Scientist: The target is an alkaline proteinase inhibitor/outer membrane lipoprotein Omp19 domain-containing protein from Hyphomicrobiales, possibly just one domain of it: MSVARLLRTCFIQAPLIPFAMLAALSAEPAGADEPLAKVIADGKPWEMFVVKRRASNILVFRPDGGGTISDGLASIHPTWRAVPGGICVRPKPGDAERCLDLARTKDGIAASQNGRTVWVLKR

The starting binder is an antibody Fv: VH: EVKLEESGGGLVQPGGSMKLSCVASGITISSKELSWVRQSPEKGLEWVAEIQDKSYNYATHYAASVKGRFTISRDDSKSSVYLQMNNLRPEDTGIYYCTTEQENSRLPQYWGQGTSLTVSS VL: DIVLTQSPASLAVSLGQRATISCRASESVNDIGFNQLNWFQQRPGQPPKLLIYAASKLASGVPARFSGSGSGTDFSLNIHPMEEDDTAMYFCQQGYSWPVTFGGGTKLEIK

Predicted complex (target, then binder):
């Protein structure tokens, strides 16, 4: 909501301001309540620690559903979509999606499959 | 030209100690994971030890067969990596290569020429 | 640990013909579209040299007659046409699961 600034002039006649009370609606950002997939997909890089490899990729997911994952030598350009409690990632056109549960931890955002953490996204 | 040059190998008796050195040139190692890989006719190529860069607090890891006996270390200011090997066994015999990996790629892209270690009576 | 099984252990190929070397992983080395399987050439008296990374990507300076294919658990290195300089040991290597492991090698020579 754009806050409409009241024009103040030297000649003011004011009717009562009934909808000024409606502006008591919270304008606070709702970022803390966003699905974690959308928190991840802010267009900025994440360190994607791969638990099995004990090594990290660079992950960039964008709000438009695209992204890049790089291991420093090769890159892929996956697509992603948010799902309840998680994220689904398609590595390339024609590939099956891989769907992961997301949770916040003290180390970042953990991604799990079958109850086992496979990635930790760190910033 | 990237060059990795190992040194310090030789003949040693079982139970003895040896320190290998590797000097890199033509590449900056401060942002790279460094590893030692050995090769023997019996076991082929085996990863031995790794040491990560400063951004990972120089964390080290070892193959189970050498853990507790070998220590990897690095000196980025000298472009060097080292392998201290204690309580050597005949099965440690082989050619020891130092390798570099591009940031967390788990791909040993550059290899030195190797230095030979023989553990024998 | 992931075991890489190469076959054959030894292969003799006539000049100009195709050499095919297989590598089978004990579990998939594909994570989110990355096949973390690489191929190395080792000529006599030399260290291993990277040929193929990410299953199919040619390393810098490697001739186009080398190619890699496969996904998941089954991978192949192809050399066509076979040349004299290709006499060497060939190793697959996985970087998917710690610790890094190597195949047992395939000795390739001219028939």
């Amino acid at each position: 909501m754009s806050v409409a600034r009241l024009l103040r002039t030297c000649f003011i006649q004011a009717p009562l301001i009934p909808f000024a009370m409606l502006a008591a609606l919270s304008a606070e950002p709702a970022g803390a309540d966003e699905p974690l997939a959308k928190v991840i997909a802010d267009g900025k890089p994440w360190e994607m620690f791969v638990v099995k490899r004990r090594a990290s990729n660079i992950l960039v997911f964008r709000p438009d559903g695209g992204g890049t994952i790089s291991d420093g030598l090769a890159s892929i350009h996956p697509t992603w979509r948010a799902v309840p409690g998680g994220i689904c990632v398609r590595p390339k056109p024609g590939d099956a999606e891989r769907c992961l549960d997301l949770a916040r931890t003290k180390d970042g955002i953990a991604a799990s499959q079958n109850g086992r953490t496979v990635w930790v996204l760190k910033r | 030209e990237v060059k990795l040059e190992e040194s310090g190998g030789g003949l040693v008796q079982p139970g003895g100690s040896m320190k290998l050195s590797c000097v890199a040139s033509g590449i900056t190692i401060s942002s790279k994971e460094l590893s030692w890989v050995r090769q023997s006719p019996e076991k082929g190529l085996e990863w031995v030890a790794e040491i990560q860069d400063k951004s990972y607090n120089y964390a080290t890891h070892y193959a189970a067969s050498v853990k507790g006996r070998f220590t990897i270390s690095r000196d980025d200011s000298k472009s060097s990596v080292y392998l201290q090997m204690n309580n050597l066994r005949p099965e440690d015999t082989g050619i020891y290569y130092c390798t570099t990996e591009q940031e967390n790629s788990r791909l040993p892209q550059y290899w030195g020429q190797g230095t030979s270690l023989t553990v024998s009576s | 640990d992931i075991v890489l099984t190469q076959s054959p252990a030894s292969l003799a190929v006539s000049l100009g013909q195709r050499a095919t070397i297989s590598c089978r992983a004990s579990e998939s080395v594909n994570d989110i579209g990355f096949n973390q399987l690489n191929w190395f050439q080792q000529r006599p008296g030399q260290p291993p040299k990277l040929l193929i990374y990410a299953a199919s990507k040619l390393a810098s300076g490697v001739p186009a007659r080398f190619s890699g294919s496969g996904s998941g658990t089954d991978f192949s290195l192809n050399i066509h046409p076979m040349e004299e300089d290709d006499t060497a040991m060939y190793f697959c290597q996985q970087g998917y699961s710690w610790p890094v492991t190597f195949g047992g090698g395939t000795k390739l020579e001219i028939k």

Where do they meet?

Colleague: All structures and outcomes here are computed, not measured, so real binding may differ. Numbering runs sequentially along each chain. Binder residues carry VH or VL; the others are the target's.

The Fv covers a basic stretch, Lys52, Arg53 and Arg54, and a loop carrying Asp71 and Leu73. CDR-H3 touches both regions, CDR-L3 lies along the basic stretch, and VL Ile32 and VL Phe34 rest on a hydrophobic patch including Ile69, Ile76, Val89 and Trp119.

Scientist: Each trial is compared with the incumbent, the best design so far. What does VH Tyr56→Arg do?

Colleague: It ranks better and becomes the incumbent. This CDR-H2 tyrosine has no stable target contact, whereas arginine forms a salt bridge with Glu47. That added charge pair plausibly explains the gain, though VL Ser97 also settles against Lys52.

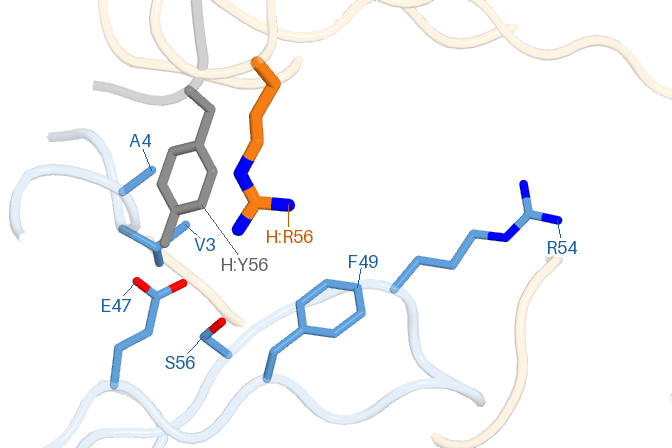
VH Tyr56→Arg near Glu47, Phe49 and Ser56, with the old side chain gray, the new one orange and target residues blue. The close-ups each come from a single predicted structure, whose polar contacts are dashed; the text goes by what most predictions agree on, which may be fewer bonds.

Scientist: And VL Gly95→Asp, in CDR-L3?

Colleague: The predicted effect is negative. Glycine only grazes Arg53, while aspartate makes a backbone hydrogen bond to it. However, the pose shifts: VL Asp31 pairs with Arg98, but VH Asn104 and VH Arg106 lose their hydrogen bonds to Arg53, and VH Gln102 leaves Leu73. Those CDR-H3 losses may outweigh the gains in this setting.

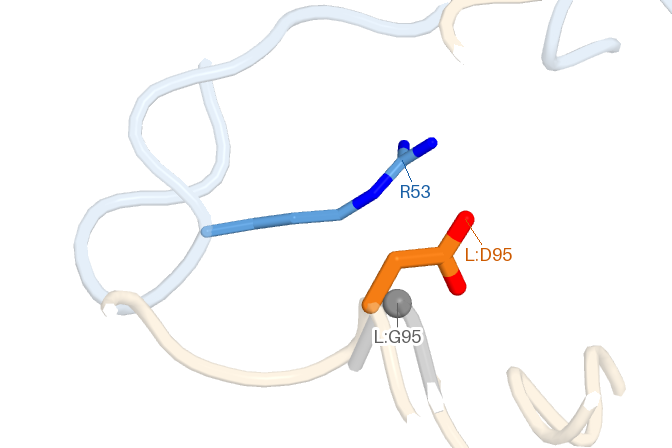
VL Gly95→Asp beside Arg53.

Scientist: How does VH Asn104→Thr fare?

Colleague: It underperforms in silico. The backbone hydrogen bond to Arg53 gives way to a bond with the backbone of Asp71 and contact with Asp71 and Leu73. VH Leu107 loses Leu73, so the branched threonine may be displacing a useful neighbor.

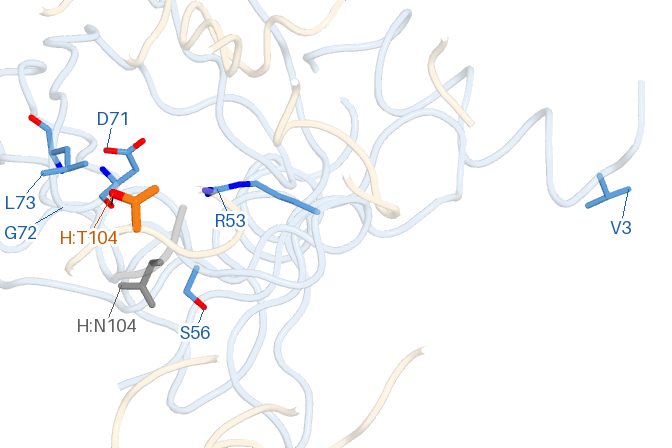
VH Asn104→Thr with Arg53, Asp71 and Leu73.

Scientist: What about VL Gly33→Asp together with VL Ser97→Asp?

Colleague: That is a predicted loss. VL Asp33 pairs with Lys92, where glycine merely brushes Ile76 and Pro91, but it also approaches the target's Asp95. VL Asp97 adds a salt bridge to the existing Lys52 contact, while VL Trp98 loses its backbone hydrogen bond to that lysine. Repulsion or the lost bond could be responsible; neither mutation is tested alone.

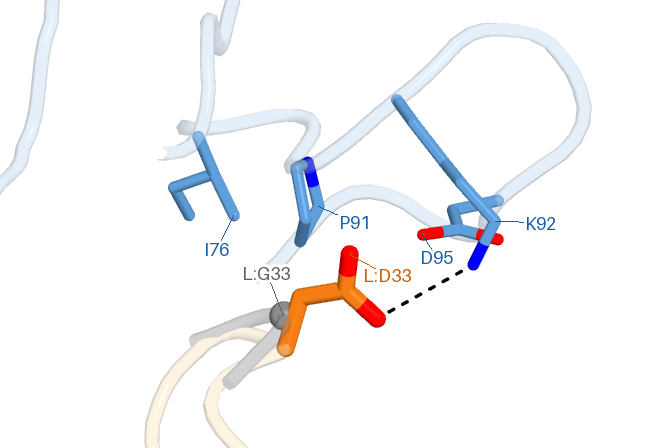
VL Gly33→Asp among the target's Ile76, Pro91, Lys92 and Asp95.

Scientist: VH Ser31→Asn, in CDR-H1?

Colleague: It ranks about the same, and the incumbent stays. Neither residue holds a steady target contact in this comparison, which fits the result.

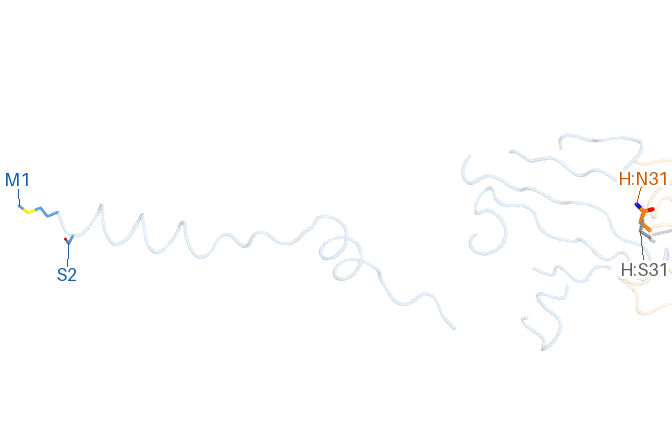
VH Ser31→Asn with Met1 and Ser2.

Scientist: What happens with VL Glu27→Asp plus VL Tyr53→Asp?

Colleague: The modelled interaction gets weaker. VL Asp27, one methylene shorter than glutamate, loses the salt bridge to Lys52. In the framework, VL Asp53 still touches Leu73 and gains a hydrogen bond to the backbone of Ala74, but puts negative charge near Asp71. Either mutation could account for the decline.

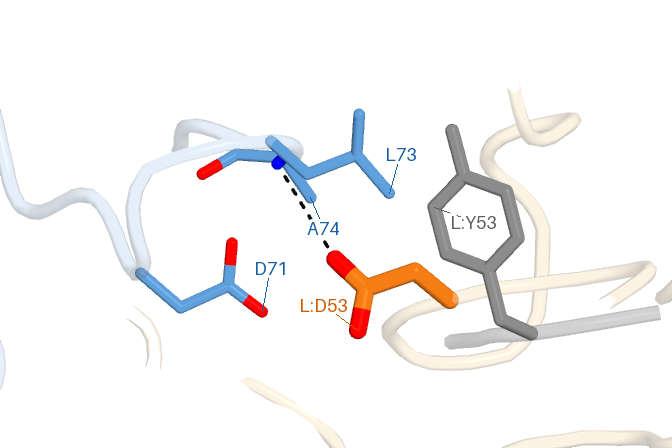
VL Tyr53→Asp near Asp71, Leu73 and Ala74.

Scientist: And VL Asp31→Ser, in CDR-L1?

Colleague: The predicted effect is neutral, so it is not kept. The incumbent's aspartate forms a salt bridge with Arg53; serine hardly reaches Arg53 or Val50. The bridge seems dispensable, perhaps because VH Asn104 gains contacts with Ser56 and Asp71.

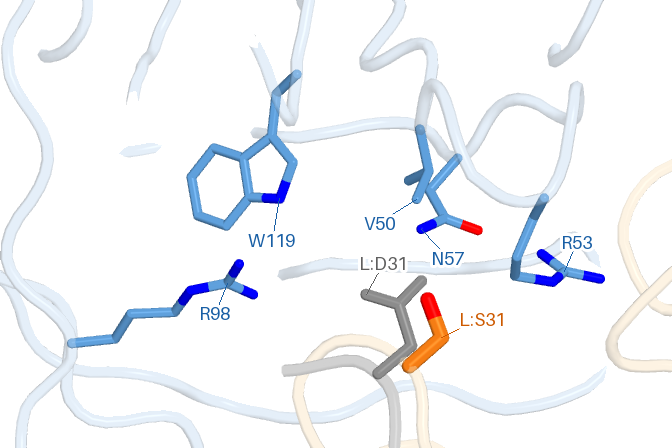
VL Asp31→Ser with Val50, Arg53 and Asn57.

Scientist: What does VL Gln36→Arg do?

Colleague: It outperforms the incumbent in silico and is carried forward alongside VH Arg56. Glutamine only skims Arg53 and Asp71. The longer arginine lies against Asp71, forms a salt bridge with it and hydrogen-bonds to Asn57, as VL Asp31 now does too. Engaging these polar residues apparently outweighs having Arg53's positive charge nearby.

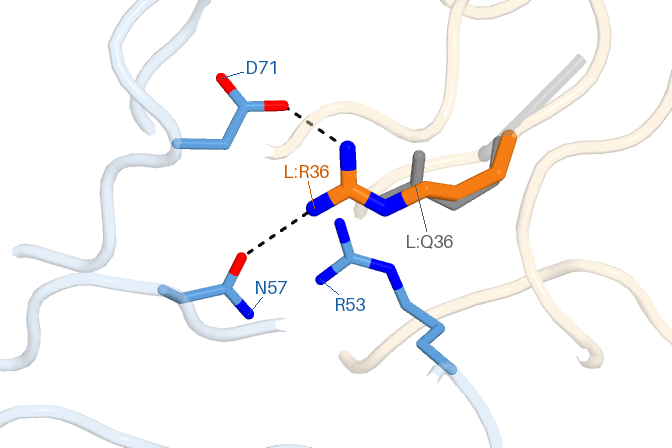
VL Gln36→Arg among Arg53, Asn57 and Asp71.

Scientist: How about VL Trp98→Tyr?

Colleague: This one ranks worse. Tryptophan lies against Arg53 and Arg54, and its backbone hydrogen-bonds to that of Lys52. Tyrosine retains only the Arg54 contact, and VH Arg56 loses its bonds to Glu47 and Ser56. The swap may seat the loop differently, which would explain how a side-chain change costs a backbone bond.

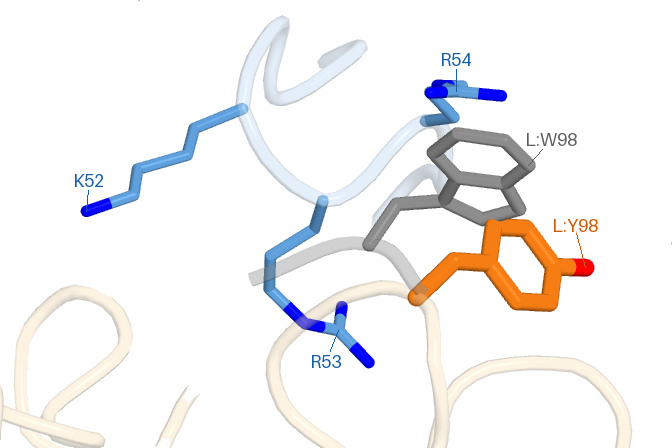
VL Trp98→Tyr beside Lys52, Arg53 and Arg54.

Scientist: And the trial combining VH Arg106→Glu with VL Tyr96→Gln?

Colleague: The modelled interaction is about as strong as before, and neither is kept. VH Glu106 trades hydrogen bonds to the backbone of Arg53 and Arg54 for a salt bridge with Arg53. VL Gln96 still touches Arg53 but gives up the backbone bond to it and the Lys52 contact. The pose shifts, and VL Asp31 switches from Arg53 to Arg98, so gains and losses may cancel.

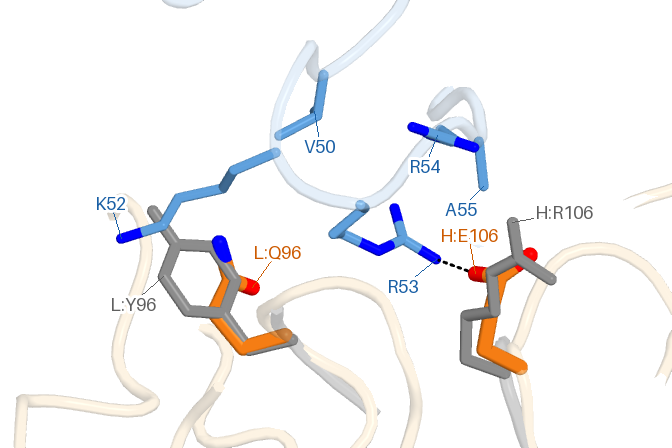
VH Arg106→Glu and VL Tyr96→Gln around Lys52, Arg53 and Arg54.

Scientist: What of VH Leu107→Asn with VL Arg36→Tyr?

Colleague: They tie in silico with the incumbent, which stands. VH Asn107 rests on Leu73, which the leucine by now scarcely meets. VL Tyr36 loses the Asp71 salt bridge but keeps the Asn57 hydrogen bond and lies against Arg53 without charge repulsion, possibly an even trade.

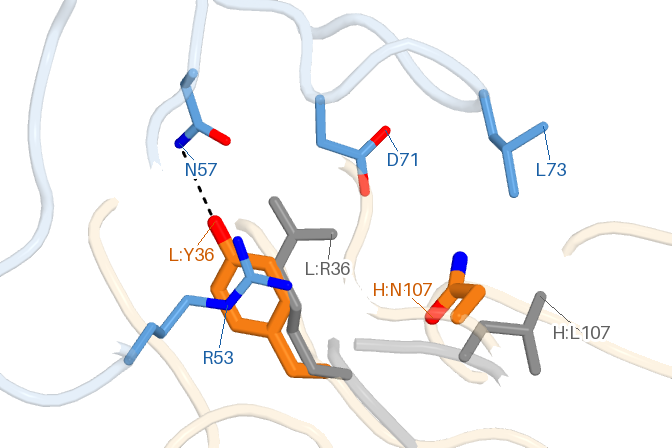
VL Arg36→Tyr and VH Leu107→Asn with Arg53, Asn57, Asp71 and Leu73.

Scientist: VL Ser97→Gln?

Colleague: There is no clear predicted gain or loss, so serine stays. Both residues touch Lys52, and the longer side chain finds no new partner.

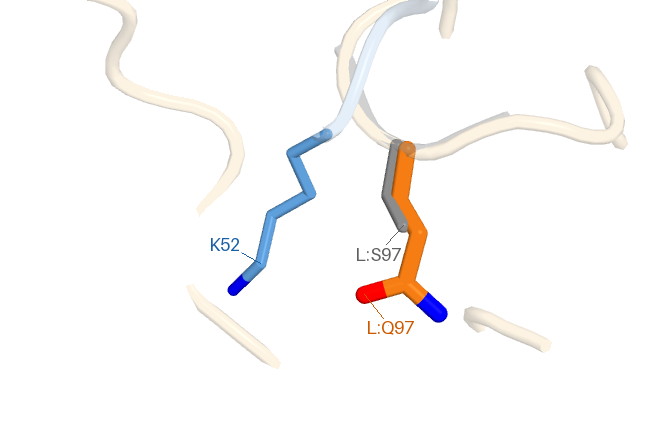
VL Ser97→Gln next to Lys52.

Scientist: How does VL Asp31→Tyr fare?

Colleague: The predicted loss is large. Aspartate pairs with Arg53 and hydrogen-bonds to Asn57. With tyrosine, the complex cannot be placed reliably, so there are no new contacts to interpret. Since serine is tolerated in the earlier trial, the ring's bulk is a likelier cause than the missing charge.

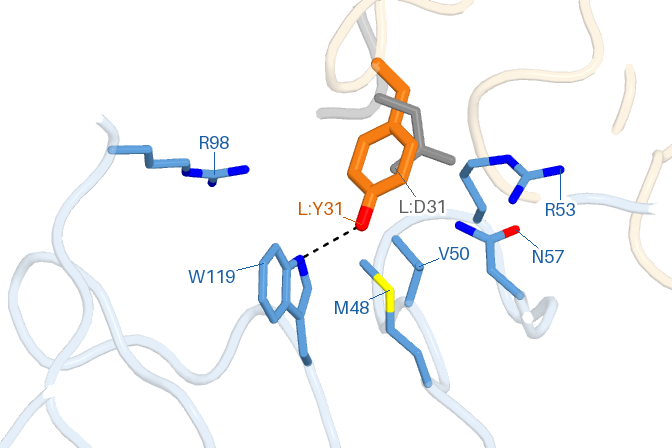
VL Asp31→Tyr with Val50, Arg53, Asn57 and Trp119.

Scientist: And VH Gln102→Val with VL Arg36→Tyr?

Colleague: The ranking is essentially unchanged, as is the incumbent. Valine touches Leu73 just as glutamine does. VL Tyr36 gives up arginine's bonds to Asn57 and Asp71, but hydrogen-bonds to Arg53 and sits against both Arg53 and Asp71. This again suggests the position can manage without a positive charge.

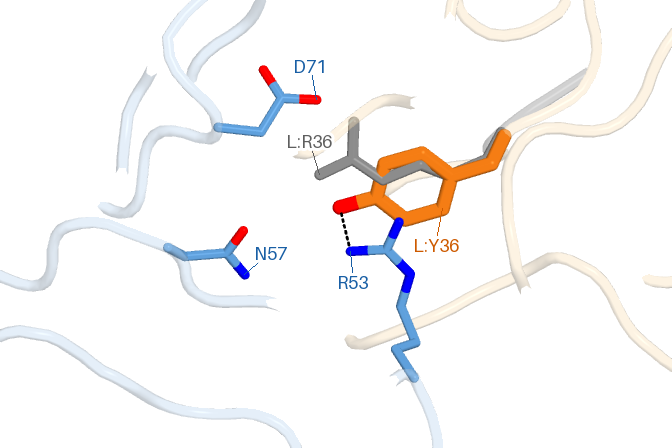
VL Arg36→Tyr near Arg53, Asn57 and Asp71, with the old binder laid onto the new pose.

Scientist: What about VL Gly95→Asp with VL Trp98→Met?

Colleague: The modelled interaction gets stronger, and both are kept. Where glycine has little contact, VL Asp95 makes a backbone hydrogen bond and a salt bridge with Arg53. VL Met98 preserves tryptophan's backbone bond to Lys52 and its contacts with Arg53 and Arg54. VH Glu50 gains a salt bridge with Arg54, although VL Glu27 loses its bridge to Lys52 and VL Asp31 its bridge to Arg53.

VL Gly95→Asp alone ranks worse earlier, so context matters. Flexible methionine may make room for it, but VL Arg36 is also present now, and the credit cannot be separated.

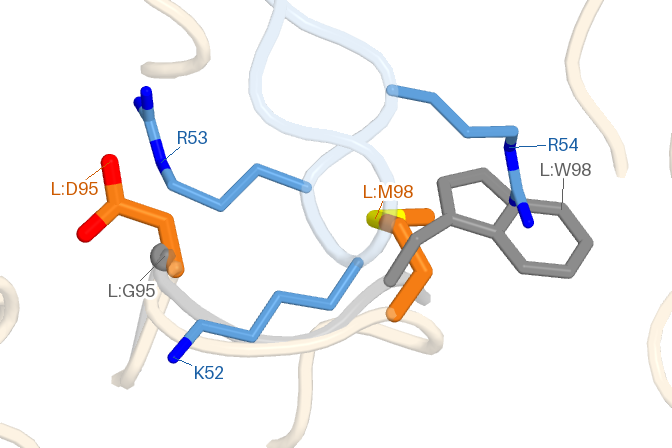
VL Gly95→Asp and VL Trp98→Met beside Lys52, Arg53 and Arg54.

Scientist: Which design is best overall?

Colleague: The one combining VH Tyr56→Arg, VL Gln36→Arg, VL Gly95→Asp and VL Trp98→Met. It ranks far better than the start, with a confidently predicted interface: VH: EVKLEESGGGLVQPGGSMKLSCVASGITISSKELSWVRQSPEKGLEWVAEIQDKSRNYATHYAASVKGRFTISRDDSKSSVYLQMNNLRPEDTGIYYCTTEQENSRLPQYWGQGTSLTVSS VL: DIVLTQSPASLAVSLGQRATISCRASESVNDIGFNRLNWFQQRPGQPPKLLIYAASKLASGVPARFSGSGSGTDFSLNIHPMEEDDTAMYFCQQDYSMPVTFGGGTKLEIK

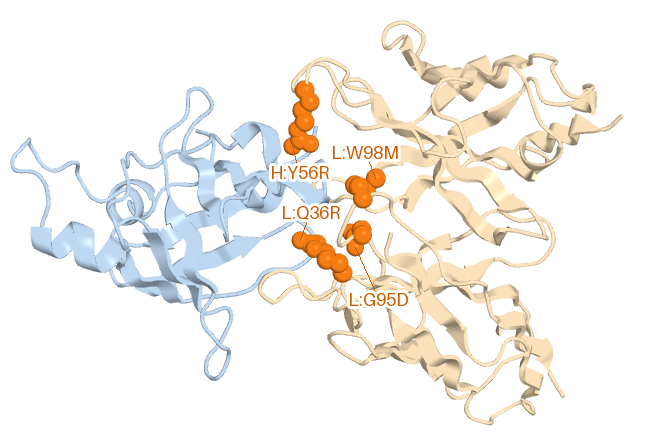
The final complex, with the target pale blue, the binder pale orange and side chains that differ from the start as orange spheres.

Scientist: So what does this target want from a binder?

Colleague: The predictions favor long side chains that reach its acidic residues: arginine at VH 56 for Glu47, and at VL 36 for Asp71 and nearby Asn57. Tyrosine appears comparable at VL 36, though it is only tested in paired mutations.

Along the basic stretch, they favor well-placed acids, with VL Asp31 facing Lys52, VH Glu50 facing Arg54 and, in the company of VL Met98 and VL Arg36, VL Asp95 facing Arg53. VL 98 does best with a residue that preserves the backbone bond to Lys52, as tryptophan and methionine do. The best design also retains VL Ile32 and VL Phe34 on the hydrophobic patch, though neither is varied, and surrounds Leu73 with VH Gln102, VH Leu107 and VL Tyr53.

The predictions disfavor tyrosine at VL 31 most strongly, and also tyrosine at VL 98, threonine at VH 104, and the aspartate pairs at VL 33 and 97 or VL 27 and 53. Each pair puts an acid near a target aspartate and costs an existing bond to Lys52, so added negative charge seems to help only where its surroundings suit it.